# Antibody variants against a MarR family regulator

The target is a MarR family winged helix-turn-helix transcriptional regulator from Actinomycetes.

Target sequence: MRQALLTVVVALPAALDRQLQQTSSVSNFAYGVLTRLSMADEHTMRLSDLARDCDSTQPRLSKVMDRFEARDRVGRRPGPDDGRYTLATLADTGRQKLAEATPEHVAQVKRLVFDPLTAAQRRHLGTSLTRIAATVRQEFER

Starting antibody Fv, numbered sequentially along each chain: VH: QVQLVESGPGRVKPSQTLSLTCTVSGDSIGNTLAGWNWIRQPAGKELEWIGRINARGKASYNPSLKSRVTISVDRSKNEFSLTLNSVTAADTAVYFCGRKNVEYKKDYWGQGTLVTVSS VL: AIQMTQSPSTLSASVGDRVTITCRASQDIDFDLAWYQQKPGKAPKLLIYDAKRLASGVPTRFSGSGSGTEFTLTISSLQPDDFASYYCQQLAGAWTFGRGTKVEIK

All structures here were computed, and every statement about binding is a prediction from a modeled interface, not a measurement.

## H:Glu103→Trp / L:Lys52→Ser

H: and L: mark the antibody's heavy and light chains; target residues carry no prefix. H:Glu103, in CDR-H3, formed a salt bridge with Arg73 but lay near the like-charged Glu100. L:Lys52, in CDR-L2, hydrogen-bonded to the Gln21 backbone.

Engineered into the starting design, these changes were predicted to loosen binding greatly. No reliable pose emerged. Losing two polar contacts or adding a bulky indole could each have been responsible.

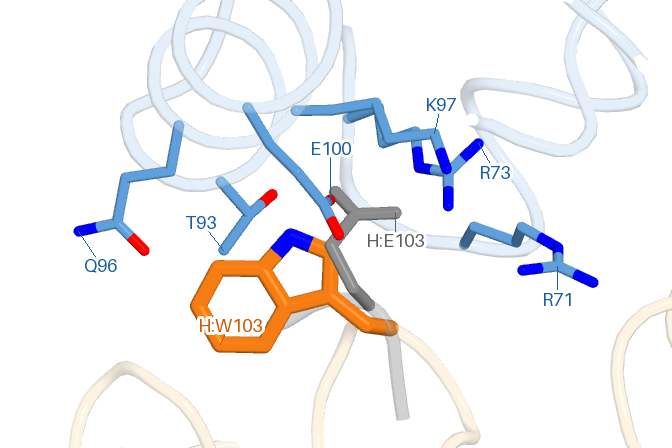
H:Glu103→Trp (old side chain gray, new orange) with target residues in blue, including Arg73, Gln96 and Glu100. These views use one predicted model apiece and draw its polar contacts as dashes; the text follows the consensus of the predictions, so the two can differ.

## L:Lys52→Leu / L:Ala92→Met

L:Lys52 again gave up the amine that could bond to Gln21, while L:Ala92, in CDR-L3, had only grazed Asp66, Arg67 and Ala70.

Relative to the running best, still the starting design, this variant probably bound far worse. Its placement was uncertain. Leucine has no side-chain hydrogen-bond donor, and methionine may have been too long for the space beside the target helix.

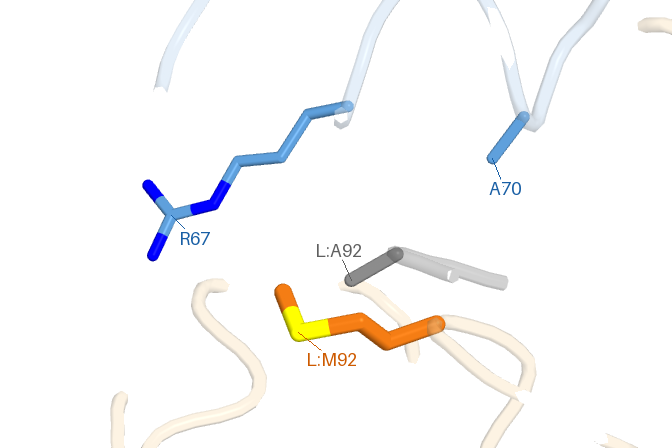
L:Ala92→Met with Arg67 and Ala70.

## H:Glu103→Gln / L:Lys52→Phe

The same two residues as in the first variant were replaced, one paired with Arg73 and the other with Gln21.

Our model estimated that the changes diminished binding, and it could not dock the variant with confidence. Glutamine keeps glutamate's shape without its charge, which may explain why the loss was milder than with tryptophan, although the different substitution at L:52 confounded the comparison.

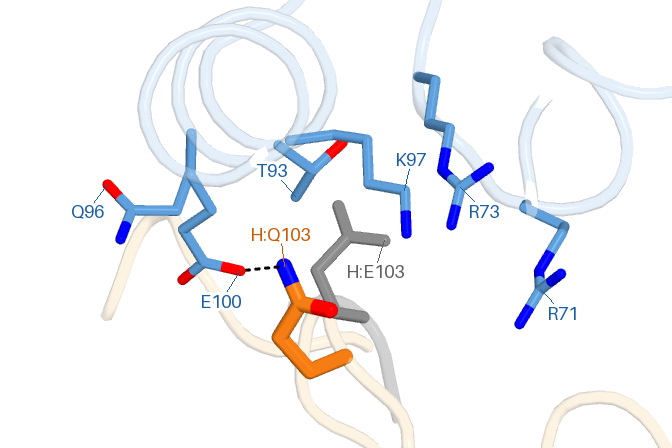
H:Glu103→Gln with nearby Arg73, Gln96 and Glu100.

## H:Glu103→Phe / L:Phe31→Leu

Alongside the Arg73 partner H:Glu103, this variant altered L:Phe31, whose ring in CDR-L1 rested against Gln21 and Ser25.

The pair was expected to lower affinity sharply. No dependable complex was obtained. Leucine offers less flat surface than phenylalanine, and an aromatic ring at H:103 may have suited its charged surroundings poorly.

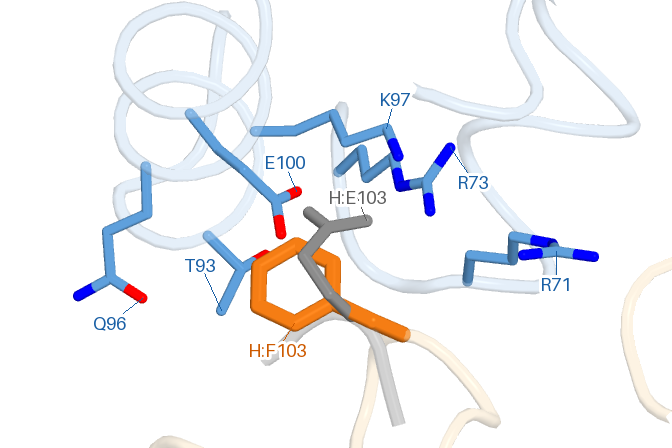
H:Glu103→Phe with Arg73, Gln96 and Glu100 among its neighbors.

## H:Glu103→Lys / L:Phe31→Tyr

Here the charge facing Arg73 and Glu100 was reversed, and the ring lying against Gln21 and Ser25 gained a hydroxyl.

In terms of predicted binding, this was a large step backward from the running best. The pose was unresolved. The hydroxyl may have crowded the target, or lysine may have been repelled by Arg73 in this background; the variant could not separate the two.

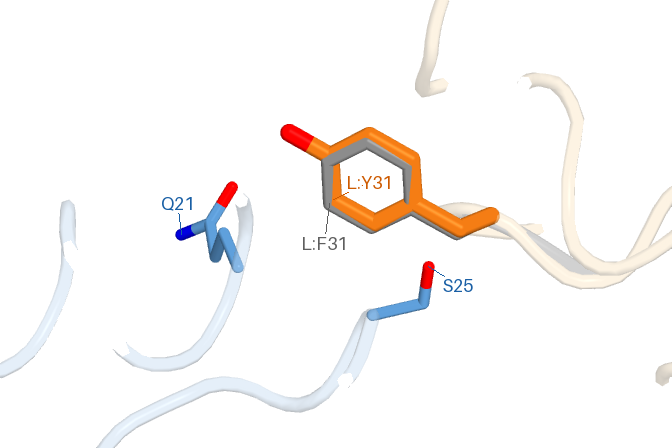
L:Phe31→Tyr, laid onto the earlier design's pose, with Gln21 and Ser25.

## L:Asp28→Asn / L:Asp30→Ser

Both CDR-L1 aspartates faced Arg67, L:Asp28 at the edge of contact and L:Asp30 pressed against it.

Introduced into the running best, the changes were predicted to weaken binding severely. The model found no convincing arrangement. Removing two negative charges beside an arginine plausibly cost electrostatic attraction, even though neither had formed a salt bridge.

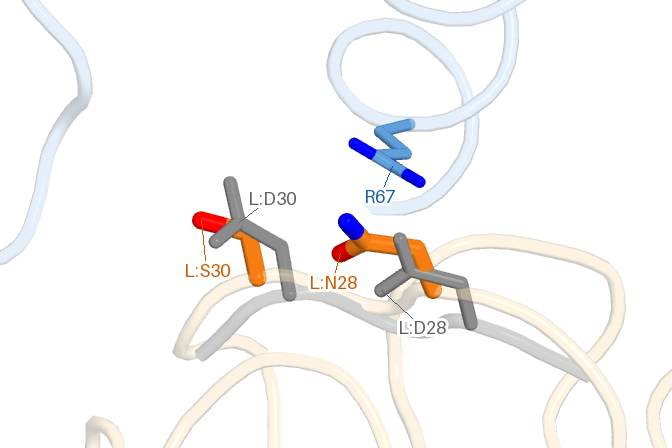
L:Asp30→Ser and L:Asp28→Asn with Arg67.

## L:Asp30→Glu / L:Trp95→Tyr

L:Asp30 touched Arg67 without forming an ion pair, and L:Trp95, in CDR-L3, hydrogen-bonded to the Ala70 backbone.

Relative to the running best, this variant probably bound far better, and both changes were carried forward. L:Glu30 kept the contact with Arg67 and added a salt bridge, perhaps helped by its extra methylene. L:Tyr95 preserved the backbone hydrogen bond and also settled against Ala70. Elsewhere, H:Asn54 gained close contact and a hydrogen bond with Asp72, suggesting an adjustment across the interface that could not be credited to either change alone.

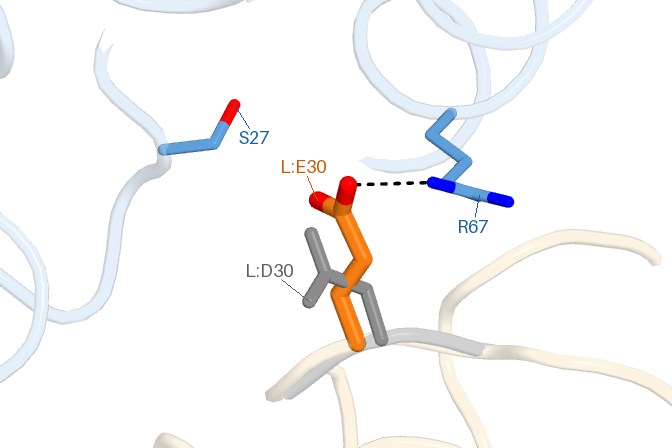
L:Asp30→Glu with Ser27 and Arg67.

## H:Glu103→Lys / L:Leu33→Phe

In the new running best, H:Glu103 no longer held any steady contact with the target. Neither did L:Leu33 in CDR-L1.

Our model estimated that the pair boosted binding, and it became the running best. H:Lys103 lay against Gln96, while L:Phe33 stayed out of contact. H:Val102 picked up Thr93 and Gln96, although H:Arg52 lost its bond to the Glu69 backbone and L:Tyr95 its packing against Ala70.

A positive charge near Glu100 may have been more comfortable than a negative one, and L:Phe33 may have helped indirectly. The same lysine had appeared in a much poorer variant, so background or the accompanying change evidently mattered.

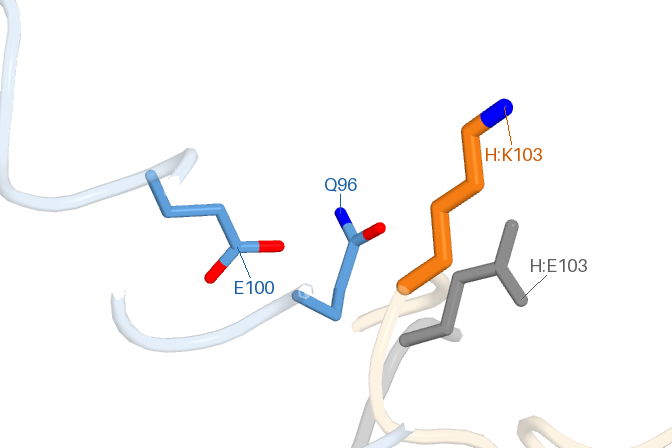
H:Glu103→Lys with Gln96 and Glu100.

## H:Gly30→Ser / H:Tyr104→Glu

Neither H:Gly30 in CDR-H1 nor H:Tyr104 in CDR-H3 consistently touched the target at this stage.

The changes were expected to leave affinity about intact, and were not kept. The new residues also stayed clear of the target. H:Lys105 lost a salt bridge to Glu100 and L:Asp32 its packing against Arg71, so those two contacts appeared dispensable here.

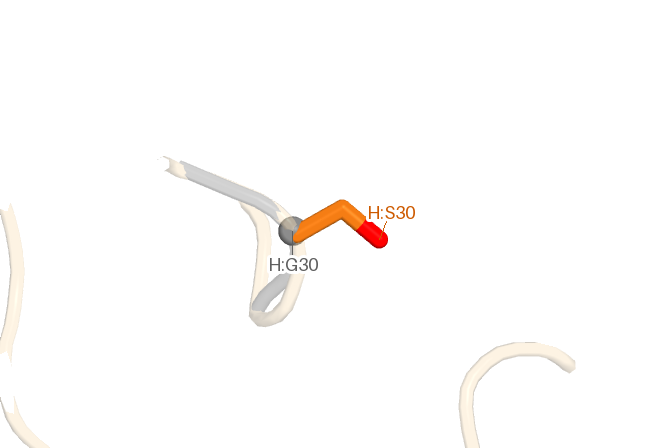
H:Gly30→Ser, with no target residue close enough to be drawn.

## H:Asn54→Asp / L:Ala92→Tyr

H:Asn54, in CDR-H2, touched and hydrogen-bonded to Asp72 in a target loop. L:Ala92 now sat against Arg67.

For predicted binding, this was a major step backward from the running best. No trustworthy pose was found. Aspartate would put one carboxylate beside another, and tyrosine would need much more room than a methyl group, so both changes were suspect.

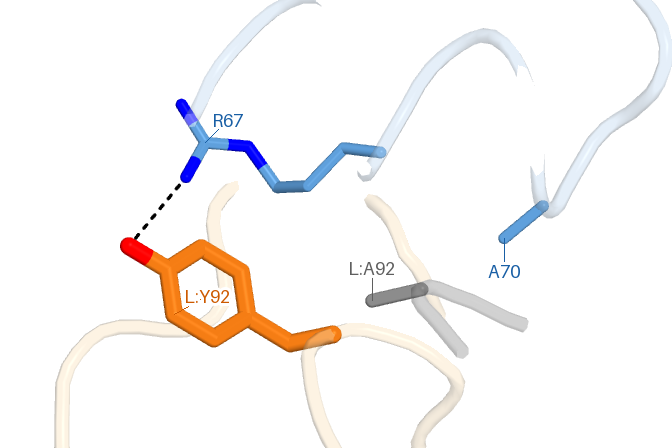
L:Ala92→Tyr with Arg67 and Ala70.

## H:Gly30→Ser / H:Ala59→Thr

H:Gly30 was changed again, this time with H:Ala59 in CDR-H2. Neither had a stable target contact.

Engineered into the running best, the pair was predicted to preserve binding, and the running best stood. Serine and threonine made no lasting contacts either, consistent with small changes outside the interface having little effect.

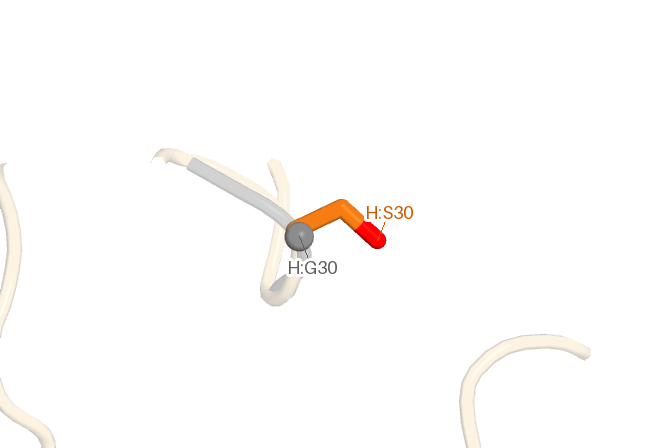
H:Gly30→Ser, again with no target residue near enough to show.

## L:Ala92→Phe / L:Gly93→His

These small CDR-L3 neighbors faced a target helix, L:Ala92 contacting Arg67 and L:Gly93 just brushing Ala70.

Compared with the running best, the variant probably bound far worse. It could not be positioned reliably. Methionine, tyrosine and phenylalanine at L:92 had now all accompanied large predicted losses, which suggested limited room, although each came with a second change.

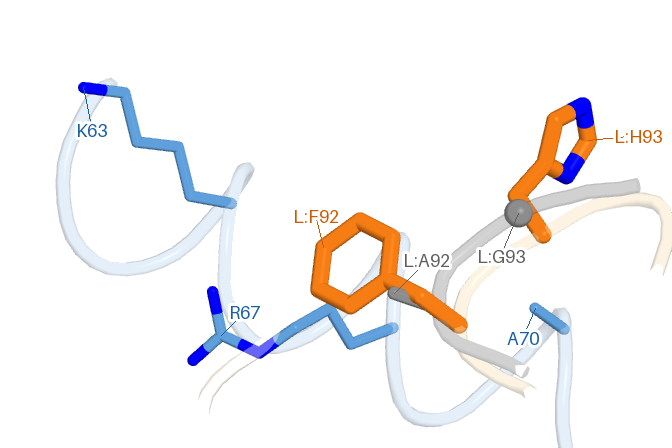
L:Ala92→Phe and L:Gly93→His, laid onto the earlier design's pose, with Lys63, Arg67 and Ala70.

## H:Thr32→Ile / L:Gly93→Gln

H:Thr32, in CDR-H1, lay against Asp92 and hydrogen-bonded to it. L:Gly93 had only its marginal contact with Ala70.

Our model estimated that these changes diminished binding. H:Ile32 kept the packing but lost the hydrogen bond, and L:Gln93 still only skimmed Ala70. H:Asn54 also lost its packing against Asp72. New salt bridges from H:Arg56 to Asp92 and L:Asp32 to Arg73, plus renewed packing of L:Tyr95 against Ala70, did not compensate. Replacing a hydroxyl with a hydrocarbon beside a carboxylate was a plausible cause.

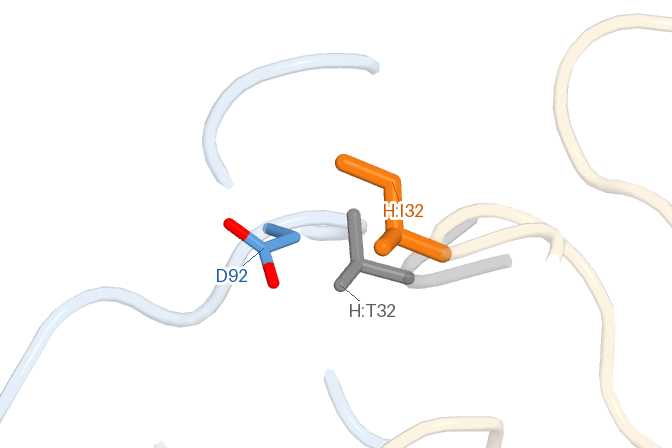
H:Thr32→Ile with Asp92.

## L:Asp32→Tyr / L:Tyr95→Leu

L:Asp32, in CDR-L1, formed salt bridges with both Arg67 and Arg71 and lay against the latter. L:Tyr95 hydrogen-bonded to the Ala70 backbone.

The pair was expected to lower affinity drastically. The complex was left without a well-defined pose. Tyrosine cannot balance two positive charges, and leucine lacks the side-chain donor that both tryptophan and tyrosine offered at L:95, so two anchors were probably lost together.

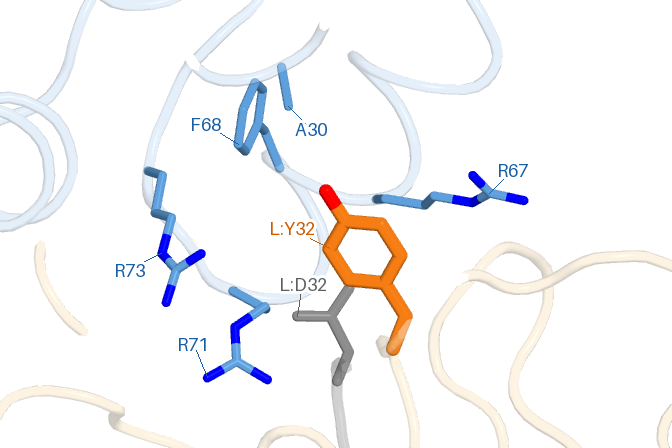
L:Asp32→Tyr with neighbors including Arg67, Arg71 and Arg73.

## H:Leu33→Met / L:Glu30→Asp

H:Leu33, in CDR-H1, rested on Asp92. L:Glu30, salt-bridged to Arg67, was returned to its starting identity.

In terms of predicted binding, this was a step backward from the running best. H:Met33 reached Gln96 as well as Asp92, while H:Lys103 lost its contact with Gln96. L:Asp32 gained a salt bridge to Arg73. Notably, L:Asp30 retained both the packing and the salt bridge with Arg67, so glutamate's length was not required for that pairing. The contacts did not clearly explain the loss.

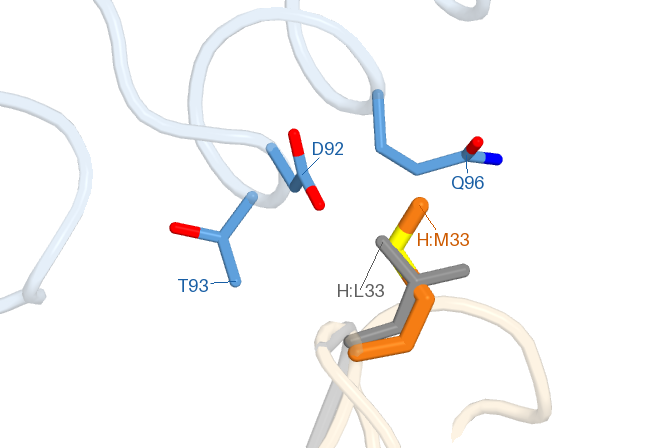
H:Leu33→Met with Asp92, Thr93 and Gln96.

## H:Asn54→Leu / L:Arg53→Ser

H:Asn54 hydrogen-bonded to Asp72, and L:Arg53, in CDR-L2, to the Thr23 backbone.

Built into the running best, the changes were predicted to leave binding much the same, and were not adopted. Both hydrogen bonds disappeared. H:Leu54 still lay against Asp72, L:Ser53 lightly touched Ser25, and H:Leu33 gained contact with Thr93. Either those bonds contributed little or other effects offset their loss.

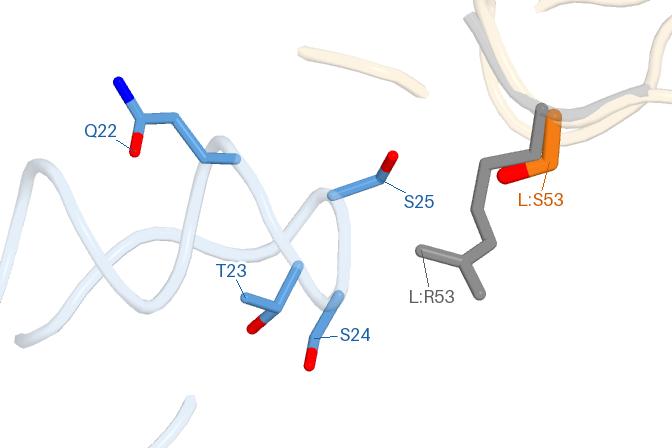
L:Arg53→Ser with Gln22, Thr23, Ser24 and Ser25.

## H:Asn54→Asp / L:Glu30→Gly

This variant replaced the amide bonded to Asp72 and removed the side chain paired with Arg67.

Relative to the running best, it probably bound far worse. No credible pose was obtained. Since leucine had been tolerated at H:54, any harm from aspartate more likely came from charge repulsion than from a missing hydrogen bond. Glycine at L:30 would also forfeit both packing and ion pairing with Arg67.

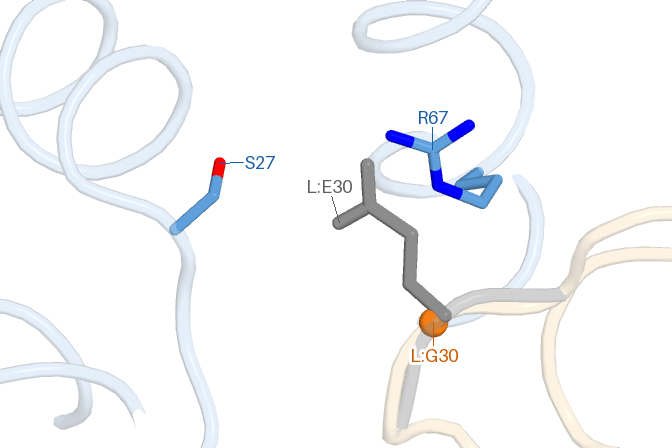
L:Glu30→Gly, laid onto the earlier design's pose, with Ser27 and Arg67.

## The best design and what the target favors

The best design carried H:Glu103→Lys / L:Asp30→Glu / L:Leu33→Phe / L:Trp95→Tyr. It had a confidently modeled interface and was predicted to bind far better than the start.

Final sequence: VH: QVQLVESGPGRVKPSQTLSLTCTVSGDSIGNTLAGWNWIRQPAGKELEWIGRINARGKASYNPSLKSRVTISVDRSKNEFSLTLNSVTAADTAVYFCGRKNVKYKKDYWGQGTLVTVSS VL: AIQMTQSPSTLSASVGDRVTITCRASQDIEFDFAWYQQKPGKAPKLLIYDAKRLASGVPTRFSGSGSGTEFTLTISSLQPDDFASYYCQQLAGAYTFGRGTKVEIK

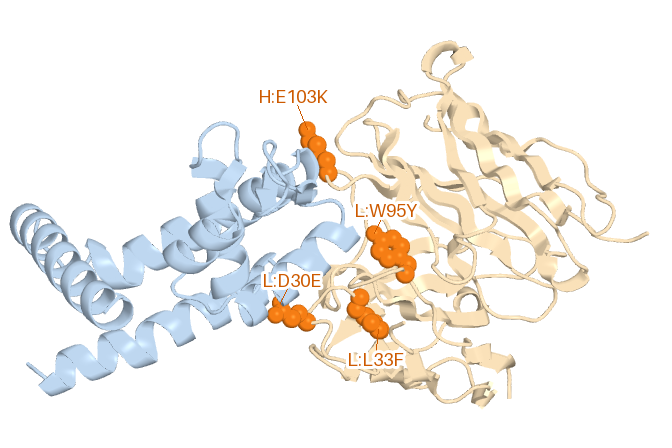
The final complex, with the target pale blue, the antibody pale orange and side chains that differ from the start as orange spheres.

Because changes always came in pairs, the preferences at individual positions remained inferences. Most consistently, the predictions favored acidic light-chain residues facing the target's basic helical surface: L:Glu30 at Arg67, L:Asp32 between Arg67 and Arg71, and the never-varied L:Asp50 at Arg71 and Lys97. Around these, they favored phenylalanine at L:31 against Gln21 and Ser25, a small residue at L:92, and a hydrogen-bonding aromatic at L:95, with tyrosine in the best design.

The heavy chain met a more acidic surface, where the predictions favored neutral or positive partners: a hydroxyl at H:32 for Asp92, an uncharged residue at H:54 for Asp72, and, in the improved background, lysine at H:103 by Gln96. H:Leu33 and H:Val102 supplied packing, while H:Lys58 and H:Lys105 paired with Glu69 and Glu100.

The predictions argued against removing the CDR-L1 carboxylates, enlarging L:92 or L:93, and placing aspartate opposite Asp72. Replacing L:Lys52 also deserved caution, since every variant that did so fared worse, although it made no steady contact in the final complex.